Side-chain swaps in a minibinder against ribosomal protein uL18

The site on large ribosomal subunit protein uL18 from Buchnera aphidicola subsp. Acyrthosiphon pisum posed a mixed chemical problem: nonpolar side chains lay among polar ones on its β-strands, bordered by loops and helices rich in charged residues. A 66-residue helical minibinder had to fit both kinds of surface.

Target sequence: MIFSNKNKIISRIRRSMKTRCKIKKLGAIRLVVHRTSRHMYAQIISSKEAKVLVFASTLERKINCSLKYTGNKEAAAKIGKIIAERALSKGISHVSFDRSGFKYHGRVQVLAESAREVGLKF

Starting binder: QQFSDEELIEAAKELAQFVFDIFRELGGNVSLLYSVIDIMKEVAPYGIIAQSVIKLVKEIIKRVEQ

Here is the predicted structure of the unmutated complex.
Amino acid sequence: MIFSNKNKIISRIRRSMKTRCKIKKLGAIRLVVHRTSRHMYAQIISSKEAKVLVFASTLERKINCSLKYTGNKEAAAKIGKIIAERALSKGISHVSFDRSGFKYHGRVQVLAESAREVGLKF
Amino acid sequence: QQFSDEELIEAAKELAQFVFDIFRELGGNVSLLYSVIDIMKEVAPYGIIAQSVIKLVKEIIKRVEQ
């Protein structure tokens, strides 16, 4: 109990705050990702406007209806592609990647690489 | 993939908490919260998740603006 998910969550929050401070300083548009065991979320946020500009998630029926499982690398690749397509359609091509304290590997890495493949620059 | 209503509502709470954390990081600017409502209406206008997130975000706005 003492060494539960709370310690892991606190560490992740601490890492995300450090990254977000740097991005805020630069005035960047951020691609923010968050993952749970079952789902993947991506948002593009303008720090300057304090707005979510683009969203994509495995919770969207259009996206999850073609997926066997929403918590794997295949799902992360699809979210990466879709967030990049939506961003480009709104004229957003350059972002800073915000891992939200997650390490750059696995689903987070696959999402990022898929987004780059579509044309999103970061 | 199929999810129960309880699973979708729990996922909506996770997303709303994530939005709230960003809201606080950006200095508590409510325009972020309104933009989430607009995005949810745009991306998933009729799903239980979108309606749940909108409801939770509206509750946050109510608390912050009081």
């Amino acid at each position: 109990m003492i060494f539960s998910n709370k310690n892991k969550i606190i560490s992740r929050i601490r890492r995300s705050m450090k990254t977000r401070c740097k991005i805020k300083k630069l005035g960047a548009i951020r691609l923010v990702v968050h993952r749970t065991s079952r789902h993947m979320y991506a948002q593009i946020i303008s720090s300057k406007e304090a707005k979510v500009l683009v969203f994509a998630s495995t919770l969207e029926r259009k996206i999850n209806c073609s997926l066997k499982y929403t918590g794997n690398k295949e799902a992360a690749a699809k979210i990466g592609k879709i967030i990049a397509e939506r961003a480009l359609s709104k004229g957003i091509s350059h972002v800073s990647f915000d891992r939200s304290g997650f390490k750059y590997h696995g689903r987070v890495q696959v999402l990022a690489e898929s987004a780059r493949e579509v044309g999103l620059k970061f | 993939q199929q999810f129960s209503d309880e699973e979708l509502i729990e996922a909506a709470k996770e997303l709303a908490q994530f939005v709230f954390d960003i809201f606080r990081e950006l200095g508590g600017n409510v325009s972020l919260l309104y933009s989430v409502i607009d995005i949810m209406k745009e991306v998933a206008p009729y799903g239980i998740i979108a309606q749940s997130v909108i409801k939770l975000v509206k509750e946050i706005i109510k608390r912050v603006e009081q």

All structures and outcomes here were computed, and none was checked by experiment.

1. The mutant E14→N was classed as affinity-reducing in the prediction, so the starting binder remained the current lead. The glutamate, on helix 1, had only grazed target T36 and Y41. The mutant could not be placed reliably on the target, and such light contacts did not explain the loss.

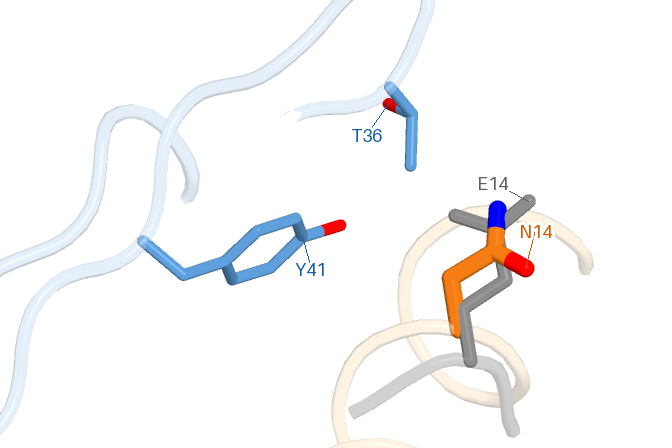
E14→N beside target T36 and Y41, with the old side chain gray, the new one orange and target residues blue. Dashes in these pictures mark polar contacts in a single prediction; the text goes by what most predictions agree on, which may be fewer bonds.

2. The predicted affinity conferred by I49→F exceeded that of the current lead, and the swap was kept. From helix 3, isoleucine had rested against target L59, whereas phenylalanine reached both L59 and Y41. The larger ring probably covered this nonpolar patch more fully. Binder F3 also gained contact with target L59, and the binder's A11 backbone hydrogen-bonded to Y41.

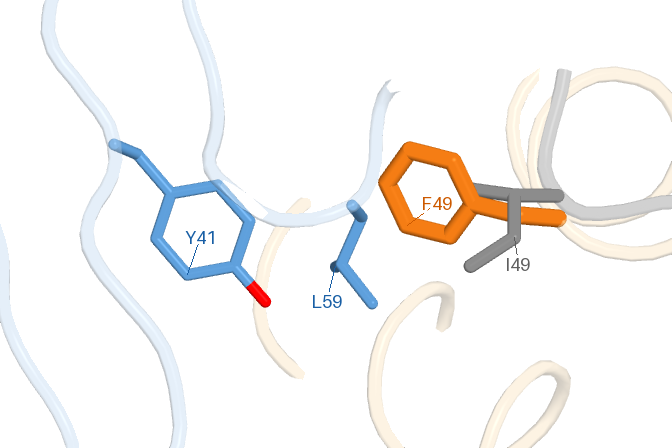
I49→F with target Y41 and L59.

3. With Q1→V, the binder's modelled hold on the target was essentially unchanged, and glutamine stayed. In the current lead this terminal residue only brushed the target. Valine lay against target L67 and K68 and made main-chain hydrogen bonds with N64 and L67, for no evident benefit.

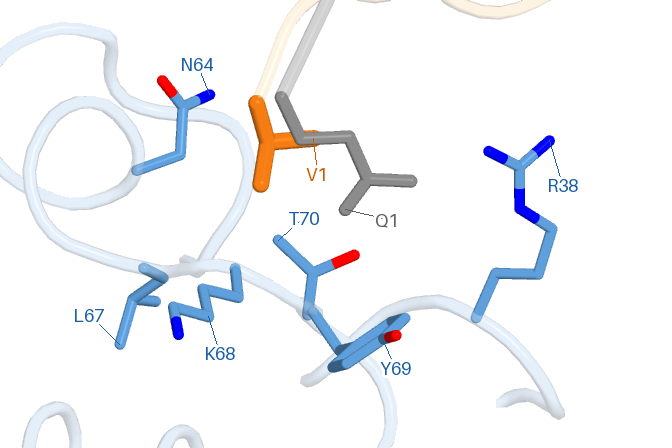
Q1→V near target N64, L67, K68 and T70.

4. For L26→W with S31→I, the computed binding outlook was strongly negative. L26, on helix 1, had touched target S47 and A50, while S31, on helix 2, hydrogen-bonded to the backbone of target E49 and A50. No dependable pose emerged for the mutant. Added bulk or the missing hydroxyl could have been responsible.

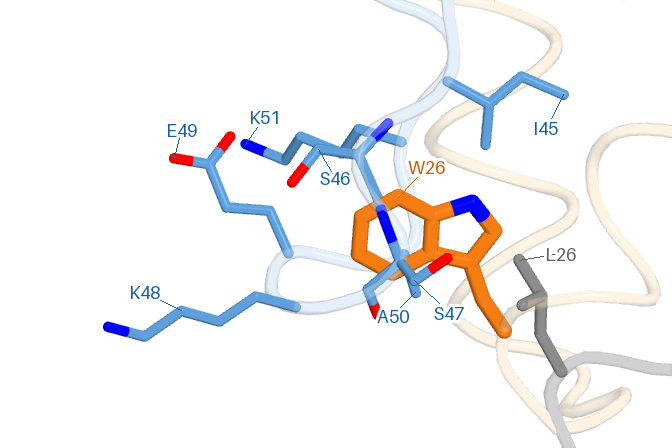
L26→W, laid onto the earlier pose, beside target I45 through K51.

5. The interface with F3→E and N29→Y was predicted to be far worse than that of the current lead. F3, in the N-terminal loop, had lain against target R38, H39, L59 and T70. Glutamate kept R38 and hydrogen-bonded to H39, but lost L59 and T70. Loop residue 29 touched target A50 either way. The binder shifted, breaking the main-chain bond from its L32 to target A50, though neither swap could be blamed alone.

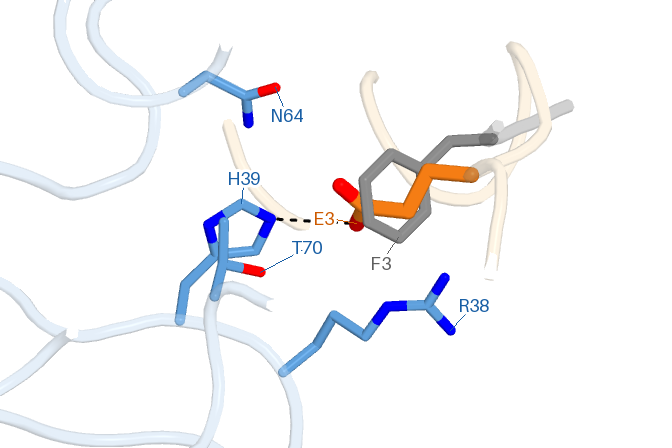
F3→E near target R38, H39 and T70, with the old binder laid onto the new pose.

6. The mutant F3→K was classed as sharply affinity-reducing in the model. Lysine still touched target H39 and T70, even hydrogen-bonding to the latter, but gave up R38 and L59. Both charged replacements had thus lost L59, suggesting that this niche suited a broad nonpolar ring.

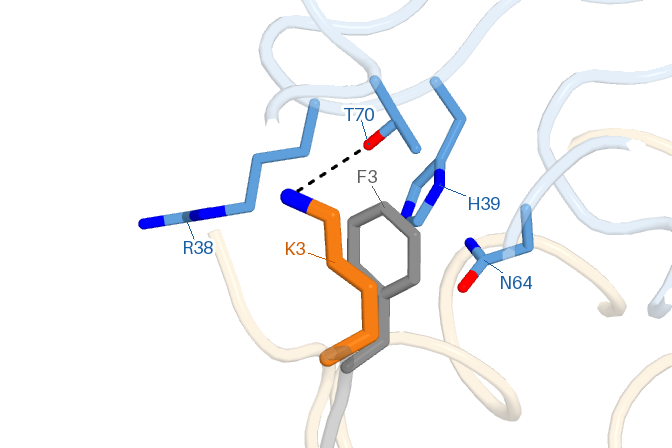
F3→K near target R38, H39 and T70, with the old binder superposed on the new pose.

7. The affinity expected from I22→Y trailed far behind that of the current lead. Isoleucine, on helix 1, had leaned on target I45. Tyrosine added target V32 and a hydrogen bond to S100, but the binder moved and its F3 left target R38 and L59. The ring was probably too large for the original seating.

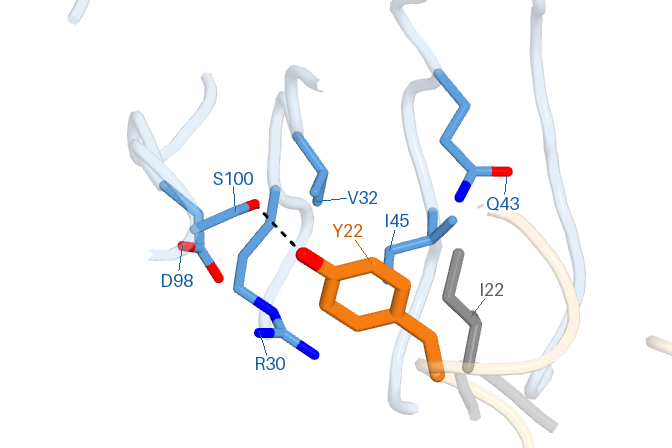
I22→Y among target V32, I45 and S100, with the old binder laid onto the new pose.

8. With L32→Y, the predicted hold tightened greatly, and this mutant became the current lead. The helix 2 leucine had contacted target A50 and K51, with a main-chain hydrogen bond to A50. Tyrosine preserved all of that, reached target I45 and hydrogen-bonded to Q43. A ring tipped with a hydroxyl seemed well matched to a sheet where nonpolar and amide side chains were neighbours.

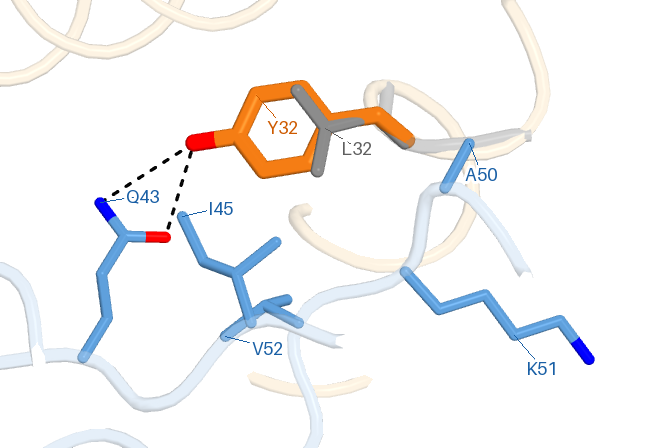
L32→Y with target Q43, I45, A50 and K51.

9. The modelled binding outlook for Y46→D was neutral, and the swap was dropped. Neither side chain at this loop position made lasting contact with the target. Hydrogen bonds appeared from binder E14 to target T36 and Y41 but brought no net gain.

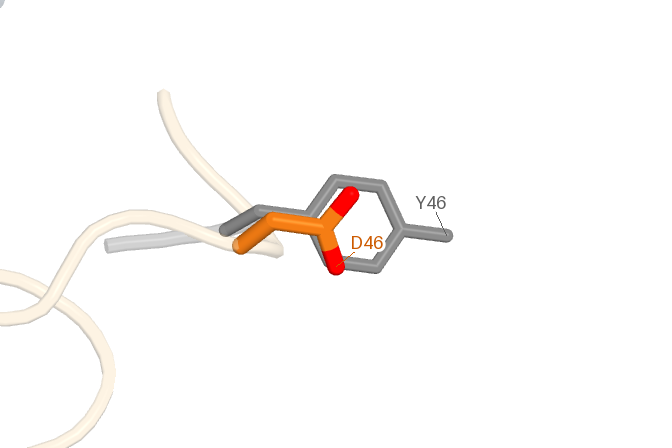
Y46→D, with no target residue close enough to draw.

10. With Q2→W and V36→L, the computed interface was worse than that of the current lead. Glancing contacts became fuller: the N-terminal loop's tryptophan lay on target R61 and N64, and the helix 2 leucine on V52. However, hydrogen bonds from binder Q1 to target T70 and from binder A11 to target Y41 disappeared, perhaps as the price of accommodating the extra bulk.

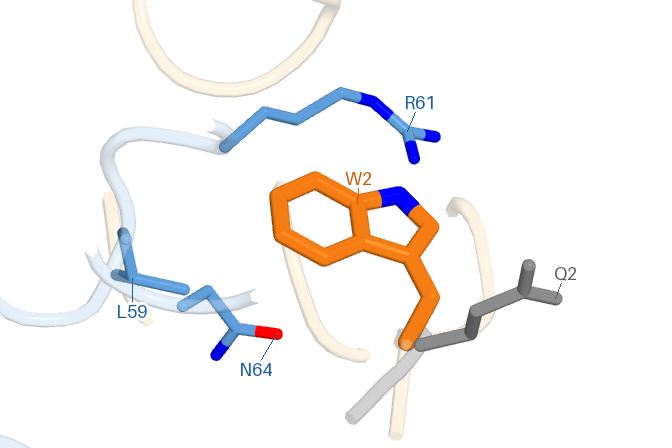
Q2→W beside target L59, R61 and N64.

11. The mutant carrying V19→Q and A44→D was classed as affinity-enhancing in the prediction, and both swaps went forward. Neither original residue had engaged the target steadily. Glutamine, on helix 1, now hydrogen-bonded to target Q43, while the loop aspartate met target E60 and bonded to the R61 backbone. Both longer, polar side chains apparently reached available partners, but their contributions could not be separated.

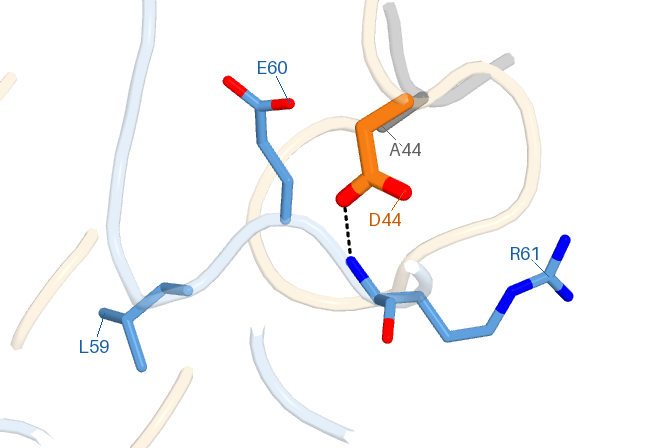
A44→D with target L59, E60 and R61.

12. The predicted affinity conferred by F18→N with V43→H trailed that of the current lead. F18, on helix 1, had covered target V32 and H34, which asparagine failed to engage. On helix 2, histidine kept valine's contact with target R86 but lost E60. Uncovering the sheet was a plausible cause, although either swap could have contributed.

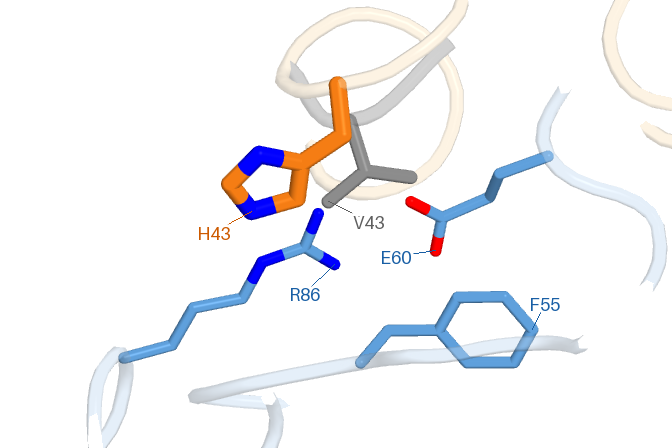
V43→H near target F55, E60 and R86.

13. With N29→F and Y32→M, the modelled hold loosened severely. N29 had touched target A50, and Y32 had spanned target I45 and A50 through V52 while bonding to Q43. Neither replacement kept a stable contact, and the binder changed position. That fitted the earlier gain from tyrosine, without excluding harm from the loop swap.

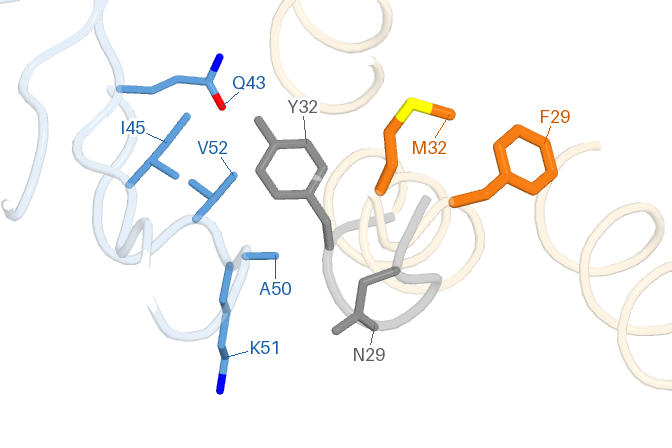
Y32→M and N29→F near target Q43, I45, A50 and V52.

14. For D21→N, the predicted binding outlook was neutral, and aspartate stayed. This helix 1 position had no persistent target partner before or after, so its charge probably mattered little.

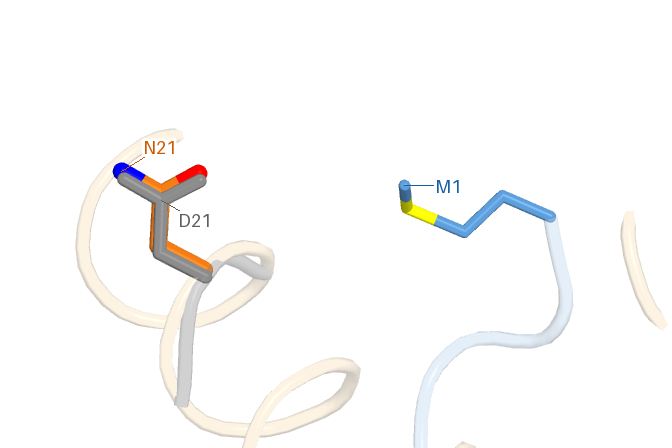
D21→N with target M1.

15. The computed interface with S31→R was about equal to that of the current lead, which was retained. Serine had hydrogen-bonded to the backbone of target A50; arginine bonded to that of E49 and lay along K51. Binder L26 lost target A50 and binder Y32 lost target I45, in what looked like an even trade.

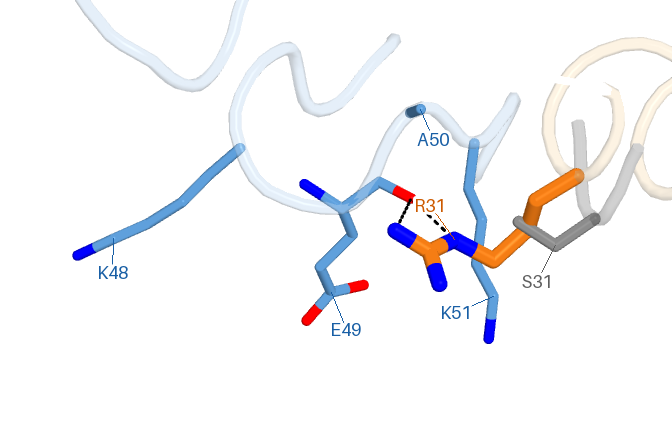
S31→R beside target E49, A50 and K51.

16. The mutant combining E42→Y and Y46→D was classed as affinity-neutral in the model and set aside. Tyrosine on helix 2 forfeited the glutamate's salt bridge to target K90, while binder D46 and D44 both formed bridges to target R61. The new charge pairs may have offset the lost one.

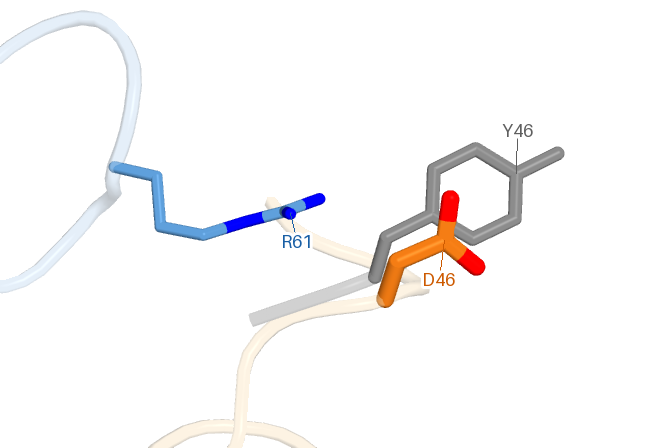
Y46→D with target R61.

17. The affinity expected from E25→D roughly equalled that of the current lead, so glutamate remained. Shortening this helix 1 side chain broke its salt bridge to target R30. That pair apparently added little, as is common where water competes for charges.

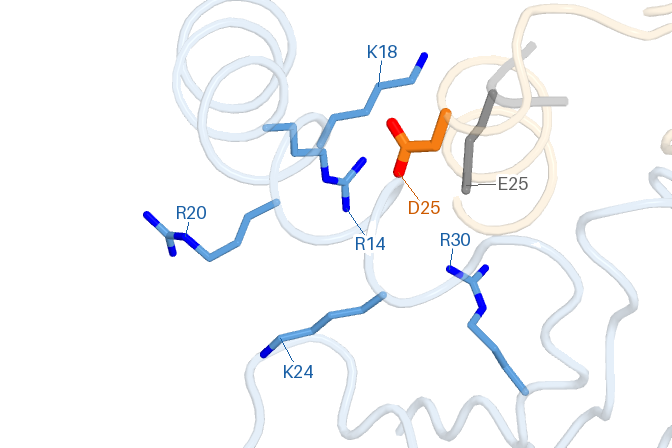
E25→D near target R20, K24 and R30.

18. With L26→W alone, the predicted hold loosened. Tryptophan kept leucine's contacts with target S47 and A50 and added I45 and S46, so the contacts did not account for the decline. The bulky indole may have fitted awkwardly against this loop.

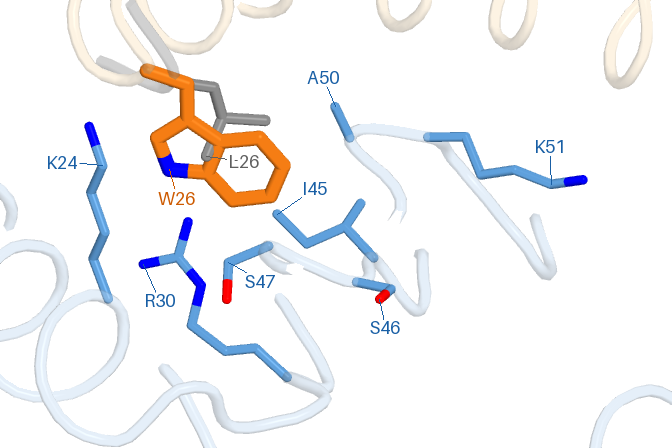
L26→W against target I45, S46, S47 and A50.

19. For E7→Y with L26→V, the computed binding outlook was neutral, and neither swap was kept. On helix 1, tyrosine exchanged a salt bridge to target R38 for packing against R38, H39 and L59 and a hydrogen bond to H39. Valine preserved leucine's contacts with target S47 and A50. Binder Q1 meanwhile lost interactions with target N64, L67 and Y69, possibly cancelling any gain.

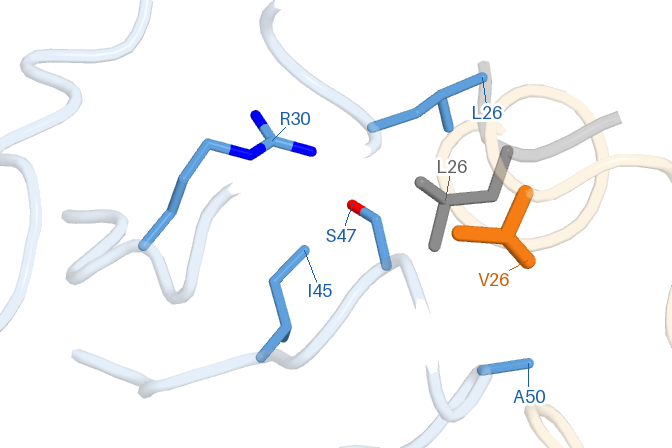
L26→V near target I45, S47 and A50.

The best design overall carried V19→Q, L32→Y, A44→D and I49→F. It was predicted to bind far better than the start, with a confidently modelled interface.

Final binder: QQFSDEELIEAAKELAQFQFDIFRELGGNVSYLYSVIDIMKEVDPYGIFAQSVIKLVKEIIKRVEQ

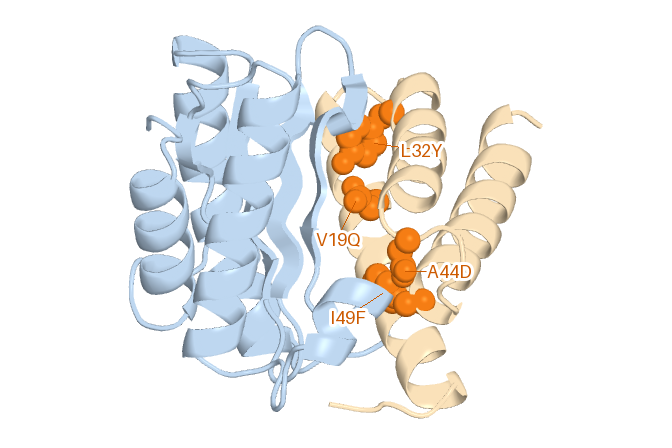
The final complex, with the target pale blue, the binder pale orange and side chains that differ from the start as orange spheres.

The predictions favored aromatic anchors on the binder: F3 against target R38, H39, L59 and T70, F49 over target Y41 and L59, and Y32 across target I45 with a hydrogen bond to Q43. Paired swaps gave less direct support to binder F18 over target V32 and H34, and to polar Q19 and D44 reaching target Q43 and the R61 backbone. Nonpolar binder L15, I39 and M40 covered target F55 but were never varied.

The models disfavored charge at binder position 3, asparagine at 14 and large rings at 22 and 26, where aliphatic side chains fared better. They tolerated the single swaps at binder positions 1, 21, 25, 31 and 46. On the whole, they favored side chains that reached new partners while leaving the existing anchors seated.